User: A tryptophan, one residue from the end of the chain, marks the site my nanobody is meant to cover on tRNA(adenine(34)) deaminase from Gammaproteobacteria.

Target sequence: MAQLNKKEREFLDLAYQEALLGLKEGGIPIGSILVVENKVRAKGRNKRIQEHSMIKHGETDCLENTRRKVLPEDLQRATLYTTLSPCSMCAGAILLHKIPRVIVGENKTFEQSELWLKQNQTEVIVVNQEKCIAMMLSFIRKNLKLWGEDIGLTEQQTLNKYKDLFQWI

Starting nanobody: QVQLVETGGGLVQAGGSLRLSCATSGFNLRNSVMGWYRQAPGKERELVASIFGKDITLYADSVKGRFTISRDNAKNTISLEMNSLKPDDTAVYYCNIWDIDNPDESNWGQGTQVTVSS

Co-folded model of the target and the binder:
Amino acid sequence: MAQLNKKEREFLDLAYQEALLGLKEGGIPIGSILVVENKVRAKGRNKRIQEHSMIKHGETDCLENTRRKVLPEDLQRATLYTTLSPCSMCAGAILLHKIPRVIVGENKTFEQSELWLKQNQTEVIVVNQEKCIAMMLSFIRKNLKLWGEDIGLTEQQTLNKYKDLFQWI
Amino acid sequence: QVQLVETGGGLVQAGGSLRLSCATSGFNLRNSVMGWYRQAPGKERELVASIFGKDITLYADSVKGRFTISRDNAKNTISLEMNSLKPDDTAVYYCNIWDIDNPDESNWGQGTQVTVSS
Repeated sequence: MAQLNKKEREFLDLAYQEALLGLKEGGIPIGSILVVENKVRAKGRNKRIQEHSMIKHGETDCLENTRRKVLPEDLQRATLYTTLSPCSMCAGAILLHKIPRVIVGENKTFEQSELWLKQNQTEVIVVNQEKCIAMMLSFIRKNLKLWGEDIGLTEQQTLNKYKDLFQWI
Repeated sequence: QVQLVETGGGLVQAGGSLRLSCATSGFNLRNSVMGWYRQAPGKERELVASIFGKDITLYADSVKGRFTISRDNAKNTISLEMNSLKPDDTAVYYCNIWDIDNPDESNWGQGTQVTVSS
């Protein structure tokens, strides 16, 4: 389990707060922030429910919220903090913009693209914070079909994927 | 009324073993993310090990291969078996529970001291 310095822990907590805001809105609790030179440049959260979006995950919403005010020179020095391991769509956006570093709250409820990121010169640091895990477990257990939709799975595929995770619940 | 009580700490020589236990009440361990943390003097509290779901476990790199977390849902206990102890493992050890249905709330025990002499 990777150790973060104090600033990095604070930035990951800001991503967690975005995820909590999403949960309070009735959405999927995944949050992200973009940091360049220890300054927060953008924040985002999954907006599938709030905005009826198939594309606004925490990471992609965060990048959209830069409003083109974070140019390639800064993106290539950025760290993206996100509460959950990126899906392939978000990993593609990370790689397109050559973001060199991603700090991930947890990868126990979902993992898809970490190897792809690492193989393409993006450092991936997974912290596995219990609060991030608990938040996603809470959501997935109550909203299995909706979570499946967000990661491109049918209801049966989602049941199969998560059966062992909730066997004790 | 929820409760977490750690036991099993003490003084041990380097290379020795201890087994910590956390007695819980008021929790459904099947519906929780559970862990052990430690805090050495002058340092921040750090995660040592965590367990949830169908025995999915996490370990800090510094303890991997030496420590084993387990739980007994019927007895409402969480345990940490610590082998090959090092002086750097000296700390107060806390058990911790996150109820999945209340993810904003963590619950902590009072801690148990582990001291590893060289």

How do the two meet?

Expert: That tryptophan, target W168, lies against binder R30 and G53. Binder V33, Y37, S50 and W98 surround target E130, while CDR3 follows the same helix to target R141 and K142. Numbering is sequential along each chain, with no antibody scheme. All structures here are modelled and all outcomes predicted from them, with nothing measured. Each trial is compared with the parent sequence, the best design so far.

User: Is binding lower or higher after I56L?

Expert: Much higher, by prediction. In CDR2, I56 only grazes target L165, whereas leucine rests against target K108 and L137, and binder F52 gains contact with target E130 and A134. Moving the side-chain branch away from the backbone may let the loop settle closer to the helix. I56L joins the parent sequence.

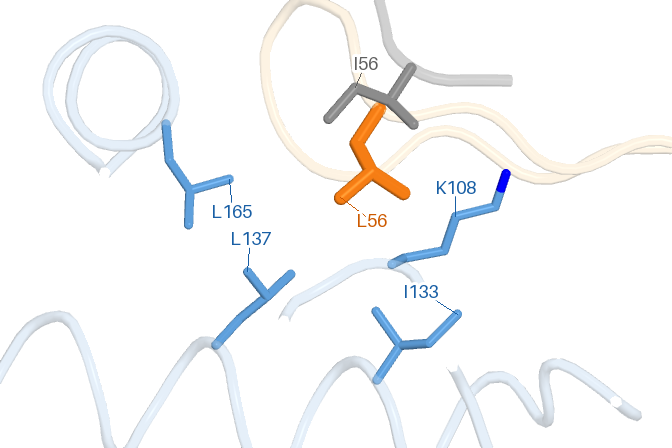
I56L near target K108, I133, L137 and L165, with the old side chain gray, the new one orange and target residues blue. Here and below, any dashes link polar atoms that lie close in one sampled model; the text follows the consensus of the predictions, so the two can differ.

User: Does L56Q/T57Y hurt binding?

Expert: Yes, predicted binding falls sharply. Glutamine 56 leaves target K108 and L137 for L165, while its CDR2 neighbor at 57 only brushes K108 as either residue. Losing leucine's nonpolar contact is a plausible cause, though the substitutions are not separated.

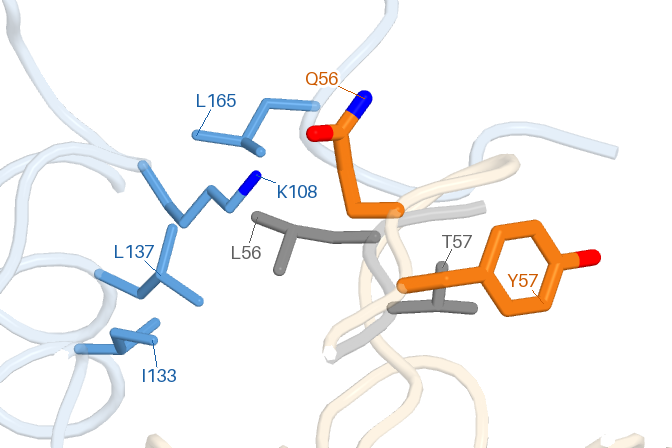
L56Q/T57Y beside target K108, I133, L137 and L165.

User: Does G53Q/I100F disrupt association with the target?

Expert: Yes, severe disruption is predicted. In the parent sequence, G53 in CDR2 skims target W168, and I100 in CDR3 sits against A134, L137 and W168. Both substitutions add bulk and might crowd this patch, but the variant cannot be placed reliably, so its contacts are unknown.

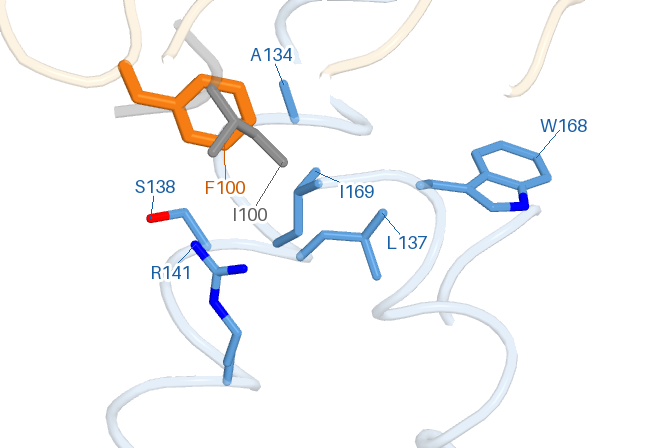
I100F with target A134, L137, S138 and W168.

User: Would the W98F variant outcompete the parent sequence?

Expert: No, it is expected to lose by a wide margin. The smaller CDR3 ring keeps target E130 but trades A134 for K131, and binder F52 loses target E130 and A134. In this background, tryptophan may help hold the neighboring loop in place.

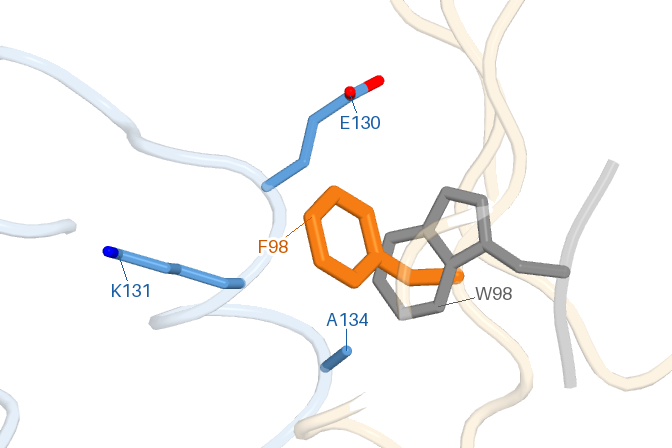
W98F beside target E130, K131 and A134.

User: In short, what is the expected effect of D101T?

Expert: It is expected to diminish binding greatly. D101 in CDR3 makes a hydrogen bond to target S138 and a salt bridge to K142. Threonine has only slight contact with target R141, and probably suits this basic end of the helix poorly because it lacks the negative charge.

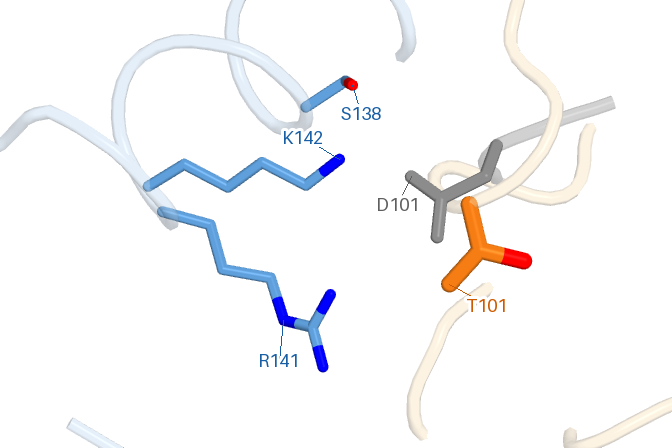
D101T near target S138, R141 and K142.

User: Is binding lower or higher after L58S/W98H?

Expert: Far lower, in the prediction. L58 in CDR2 spans target K108, N128 and I133; serine keeps only N128, adding a hydrogen bond to it. Histidine 98 keeps target E130 but swaps A134 for K131. Both substitutions remove nonpolar surface, and either could be responsible.

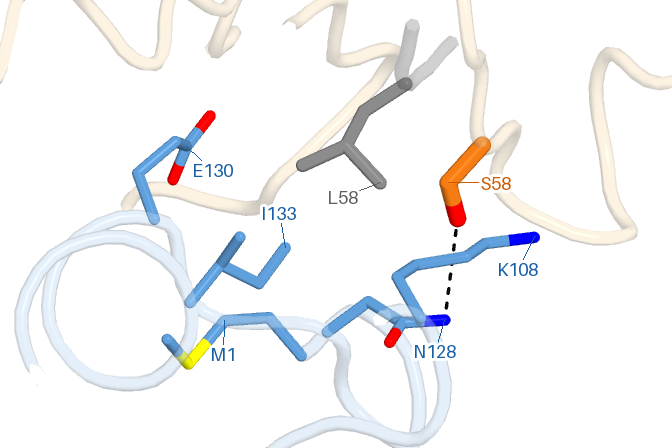
L58S among target M1, K108, N128 and I133.

User: Does I100V hurt binding?

Expert: Yes, it is predicted to hurt badly. Valine keeps target L137 and picks up S138, including a backbone hydrogen bond, but no longer reaches A134 or W168. Binder F52 also loses much of its contact with the helix. Isoleucine's extra carbon may help seat both loops.

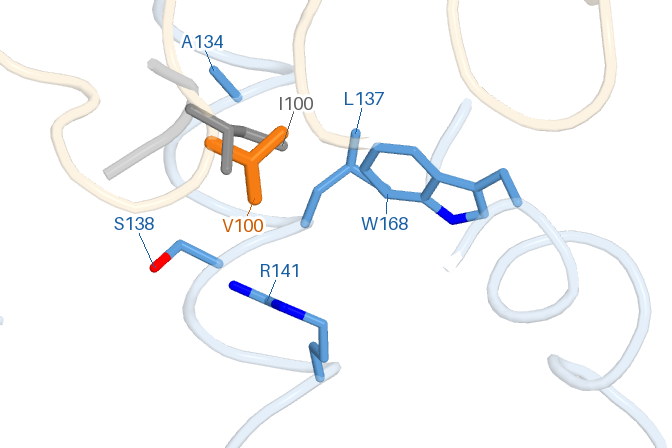
I100V with target A134, L137, S138 and W168.

User: Does F52Y/L58I disrupt association?

Expert: Yes, modelled association is much poorer, and the binder shifts. Tyrosine 52 in CDR2 retains target I133 and L137 but exchanges E130 and A134 for K108 and L165. Isoleucine 58 keeps only target K108, and binder D101 loses its hydrogen bond to target S138. The added hydroxyl or the altered branching could drive the shift.

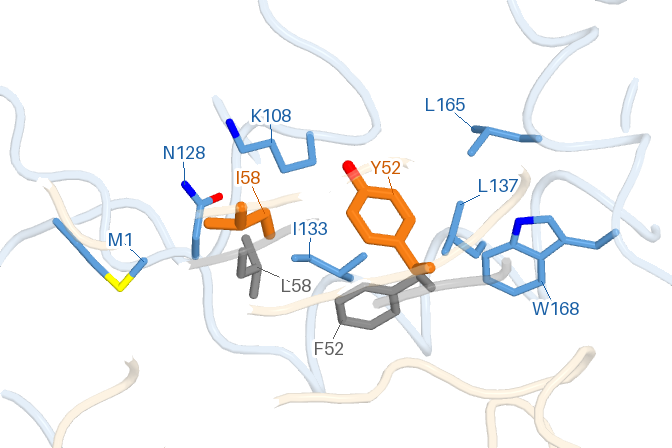
F52Y/L58I near target K108, N128, I133, L137 and L165.

User: Would L56V/L58I outcompete the parent sequence?

Expert: No, it is predicted to fall far behind. Valine 56 gives up target K108 and L137 without finding a stable partner, and isoleucine 58 loses target I133. Both remain hydrophobic, which suggests that reach and shape matter at one or both positions.

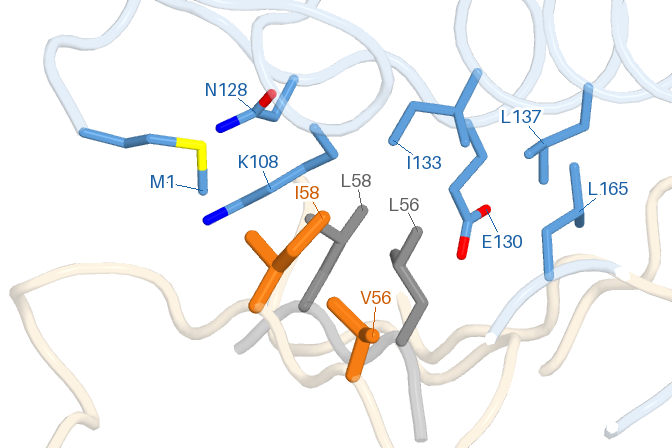
L56V/L58I beside target K108, N128, I133 and L137.

User: Briefly, what should D101L do to binding?

Expert: A large decrease is expected. Leucine touches target K142 but cannot form the salt bridge or the hydrogen bond to S138, and binder R30 ends up near the like-charged target R141. Together with D101T, this points to a need for the carboxylate.

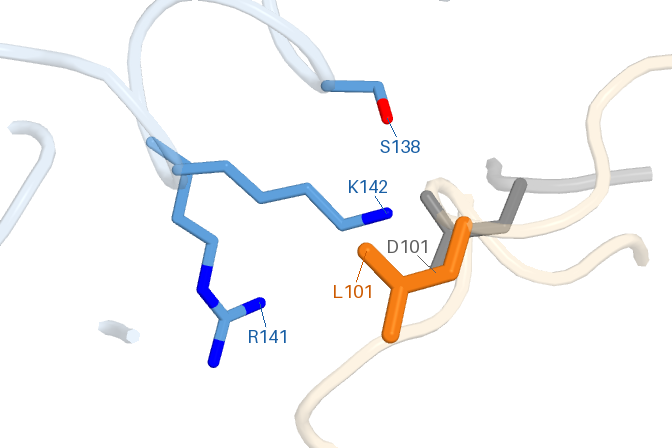
D101L with target S138, R141 and K142.

User: Is binding lower or higher after L58Y/I100Q?

Expert: Predicted binding is much lower. Tyrosine may be too large for leucine's place by target K108, N128 and I133, and glutamine too polar for the patch of A134, L137 and W168. No dependable arrangement emerges to check either idea.

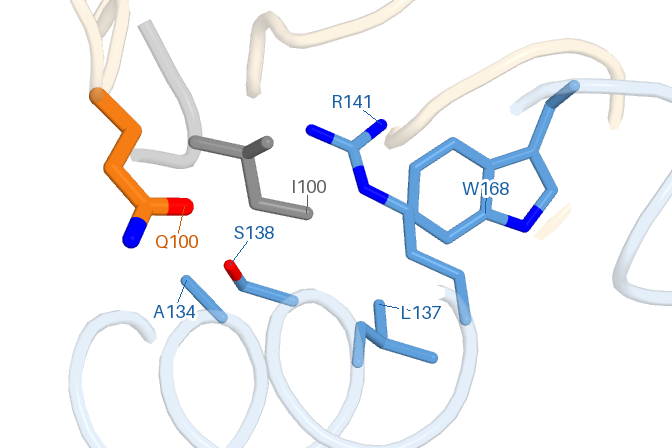
I100Q, laid onto the parent sequence's pose, near target A134, L137 and W168.

User: Does L58F hurt binding?

Expert: Yes, the computed loss is large. The variant has no well-defined placement, so new contacts cannot explain it. Since this is a single substitution, it does suggest that an aromatic ring fits poorly where leucine meets target K108, N128 and I133.

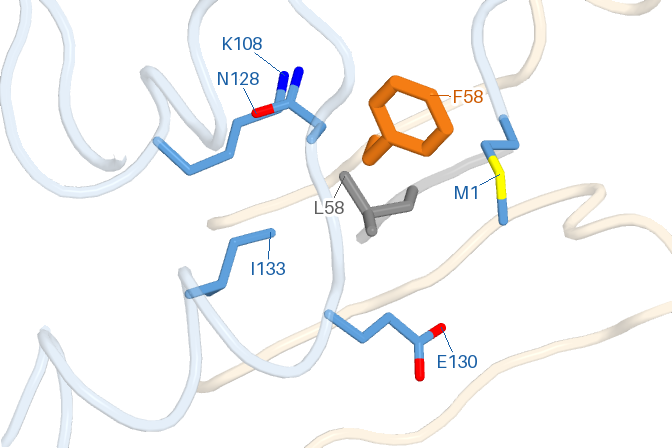
L58F among target M1, K108, N128 and I133.

User: Does F52N disrupt association?

Expert: Yes, strongly, according to the prediction. F52 covers target E130, I133, A134 and L137, a largely nonpolar helix face. Small, polar asparagine probably cannot replace that cover, although the modelled complex is too uncertain to show what happens.

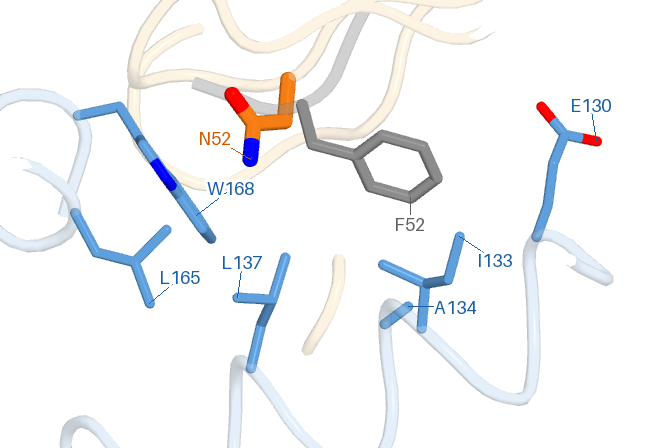
F52N, overlaid on the parent sequence's pose, with target E130, I133, A134 and L137.

User: Would F52R/L56Y outcompete the parent sequence?

Expert: No, it is expected to lose heavily. F52 and L56 both lean on target L137. Arginine would bring charge to that greasy surface and tyrosine extra bulk, but with no trustworthy structure these remain guesses. The parent sequence still carries only I56L.

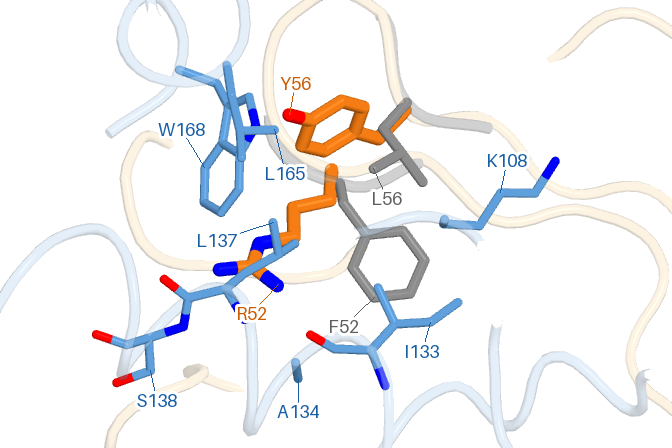
F52R/L56Y, placed on the parent sequence's pose, near target K108, I133, L137 and L165.

User: For my report, what is the expected effect of D55R/W98F?

Expert: It is expected to enhance binding. D55 in CDR2 has no lasting target contact, whereas arginine lies against target W168 and their backbones form a hydrogen bond. F98 now keeps both target E130 and A134, and binder E44 gains a salt bridge to target R9. Because W98F alone does much worse on the same parent sequence, D55R makes the difference, perhaps by anchoring CDR2 on the tryptophan. Whether F98 beats W98 alongside R55 is untested. Both substitutions carry forward.

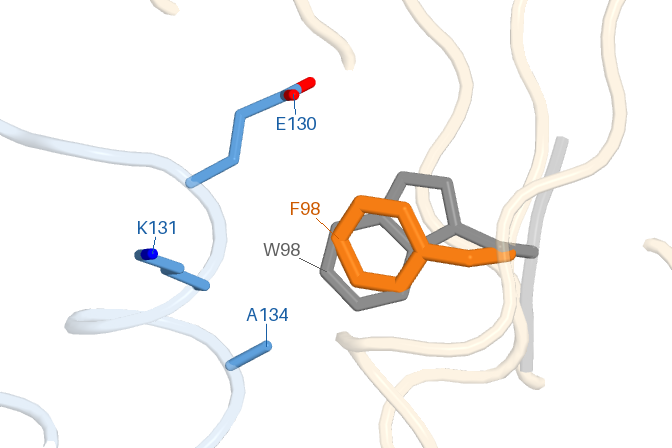
W98F with target E130, K131 and A134.

User: Is binding lower or higher after R55K/L58F?

Expert: Much lower, as modelled. The pair replaces the arginine on target W168 and the leucine on target K108 and I133, and the new contacts cannot be assigned. L58F is already damaging alone in an earlier background, so this says little about lysine at 55.

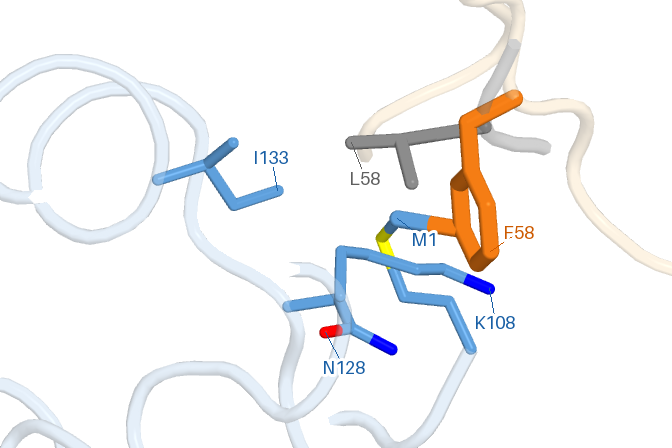
L58F beside target M1, K108, N128 and I133.

User: Does F52I/S106Q hurt binding?

Expert: No, it is predicted to help. Isoleucine 52 keeps target I133 while giving up E130 and A134, and position 106 in CDR3 has no persistent contact before or after. Binder K54 gains target I169, and binder I100 trades target L137 for S138. These contacts do not clearly explain the gain or assign it to either substitution, but position 52 evidently need not be aromatic. Both enter the parent sequence.

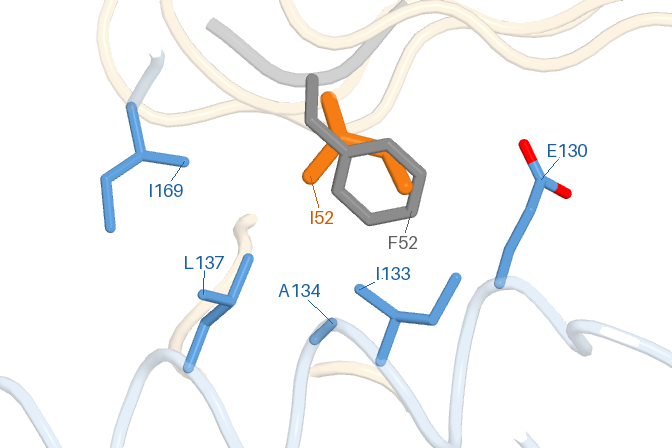
F52I near target E130, I133, A134 and I169.

User: Does R55D/L56I disrupt association?

Expert: Yes, predicted association is weaker. Aspartate 55 loses the packing and backbone hydrogen bond with target W168. Isoleucine 56 meets target K108 and L165, where leucine in this parent sequence only grazes W168. Those new contacts apparently fail to offset the lost anchor, though the two reversions are not separated. Neither is kept.

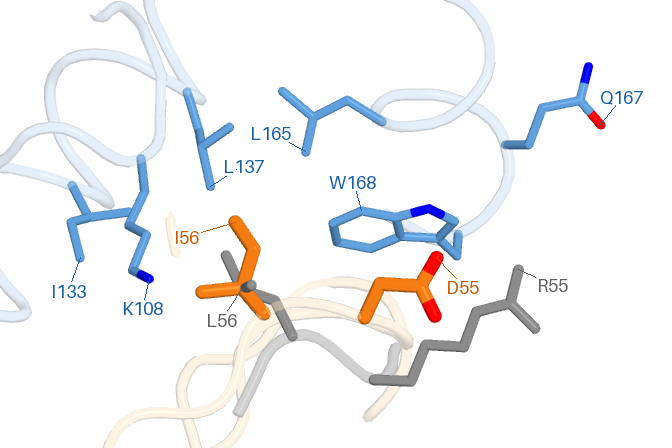
R55D/L56I with target K108, L165 and W168.

User: Which design is best overall?

Expert: The one carrying F52I/D55R/I56L/W98F/S106Q, which has a confidently modelled interface and far better predicted binding than the start.

Its sequence: QVQLVETGGGLVQAGGSLRLSCATSGFNLRNSVMGWYRQAPGKERELVASIIGKRLTLYADSVKGRFTISRDNAKNTISLEMNSLKPDDTAVYYCNIFDIDNPDEQNWGQGTQVTVSS

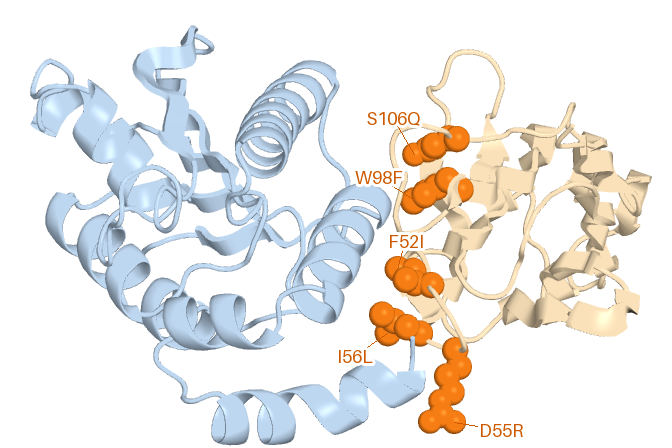
The whole final complex, with the target pale blue, the binder pale orange and side chains that differ from the start as orange spheres.

User: What does this target want from a binder?

Expert: The predictions favor closely fitted nonpolar side chains along the target helix, with polar contacts at both ends. Binder I52 covers target I133, while binder F98 and I100 share target A134. Position 52 accepts isoleucine or phenylalanine, position 100 does best with isoleucine among those tried, and phenylalanine at 98 is favored only in designs with R55. At one end, binder Y37 and S50 hydrogen-bond to target E130, though no trial varies them. At the other, binder D101 supplies a negative charge for target R141 and K142.

Beside the helix, the predictions favor arginine at binder 55 against target W168 and leucine at binder 58 by target K108. Leucine is also preferred at 56, although its direct contact is slight in the final model.

They argue against a neutral residue at 101, asparagine at 52, valine at 100 and an aromatic ring at 58. Even swaps among leucine, isoleucine and valine call for care, since one carbon or one branch point can change predicted binding greatly.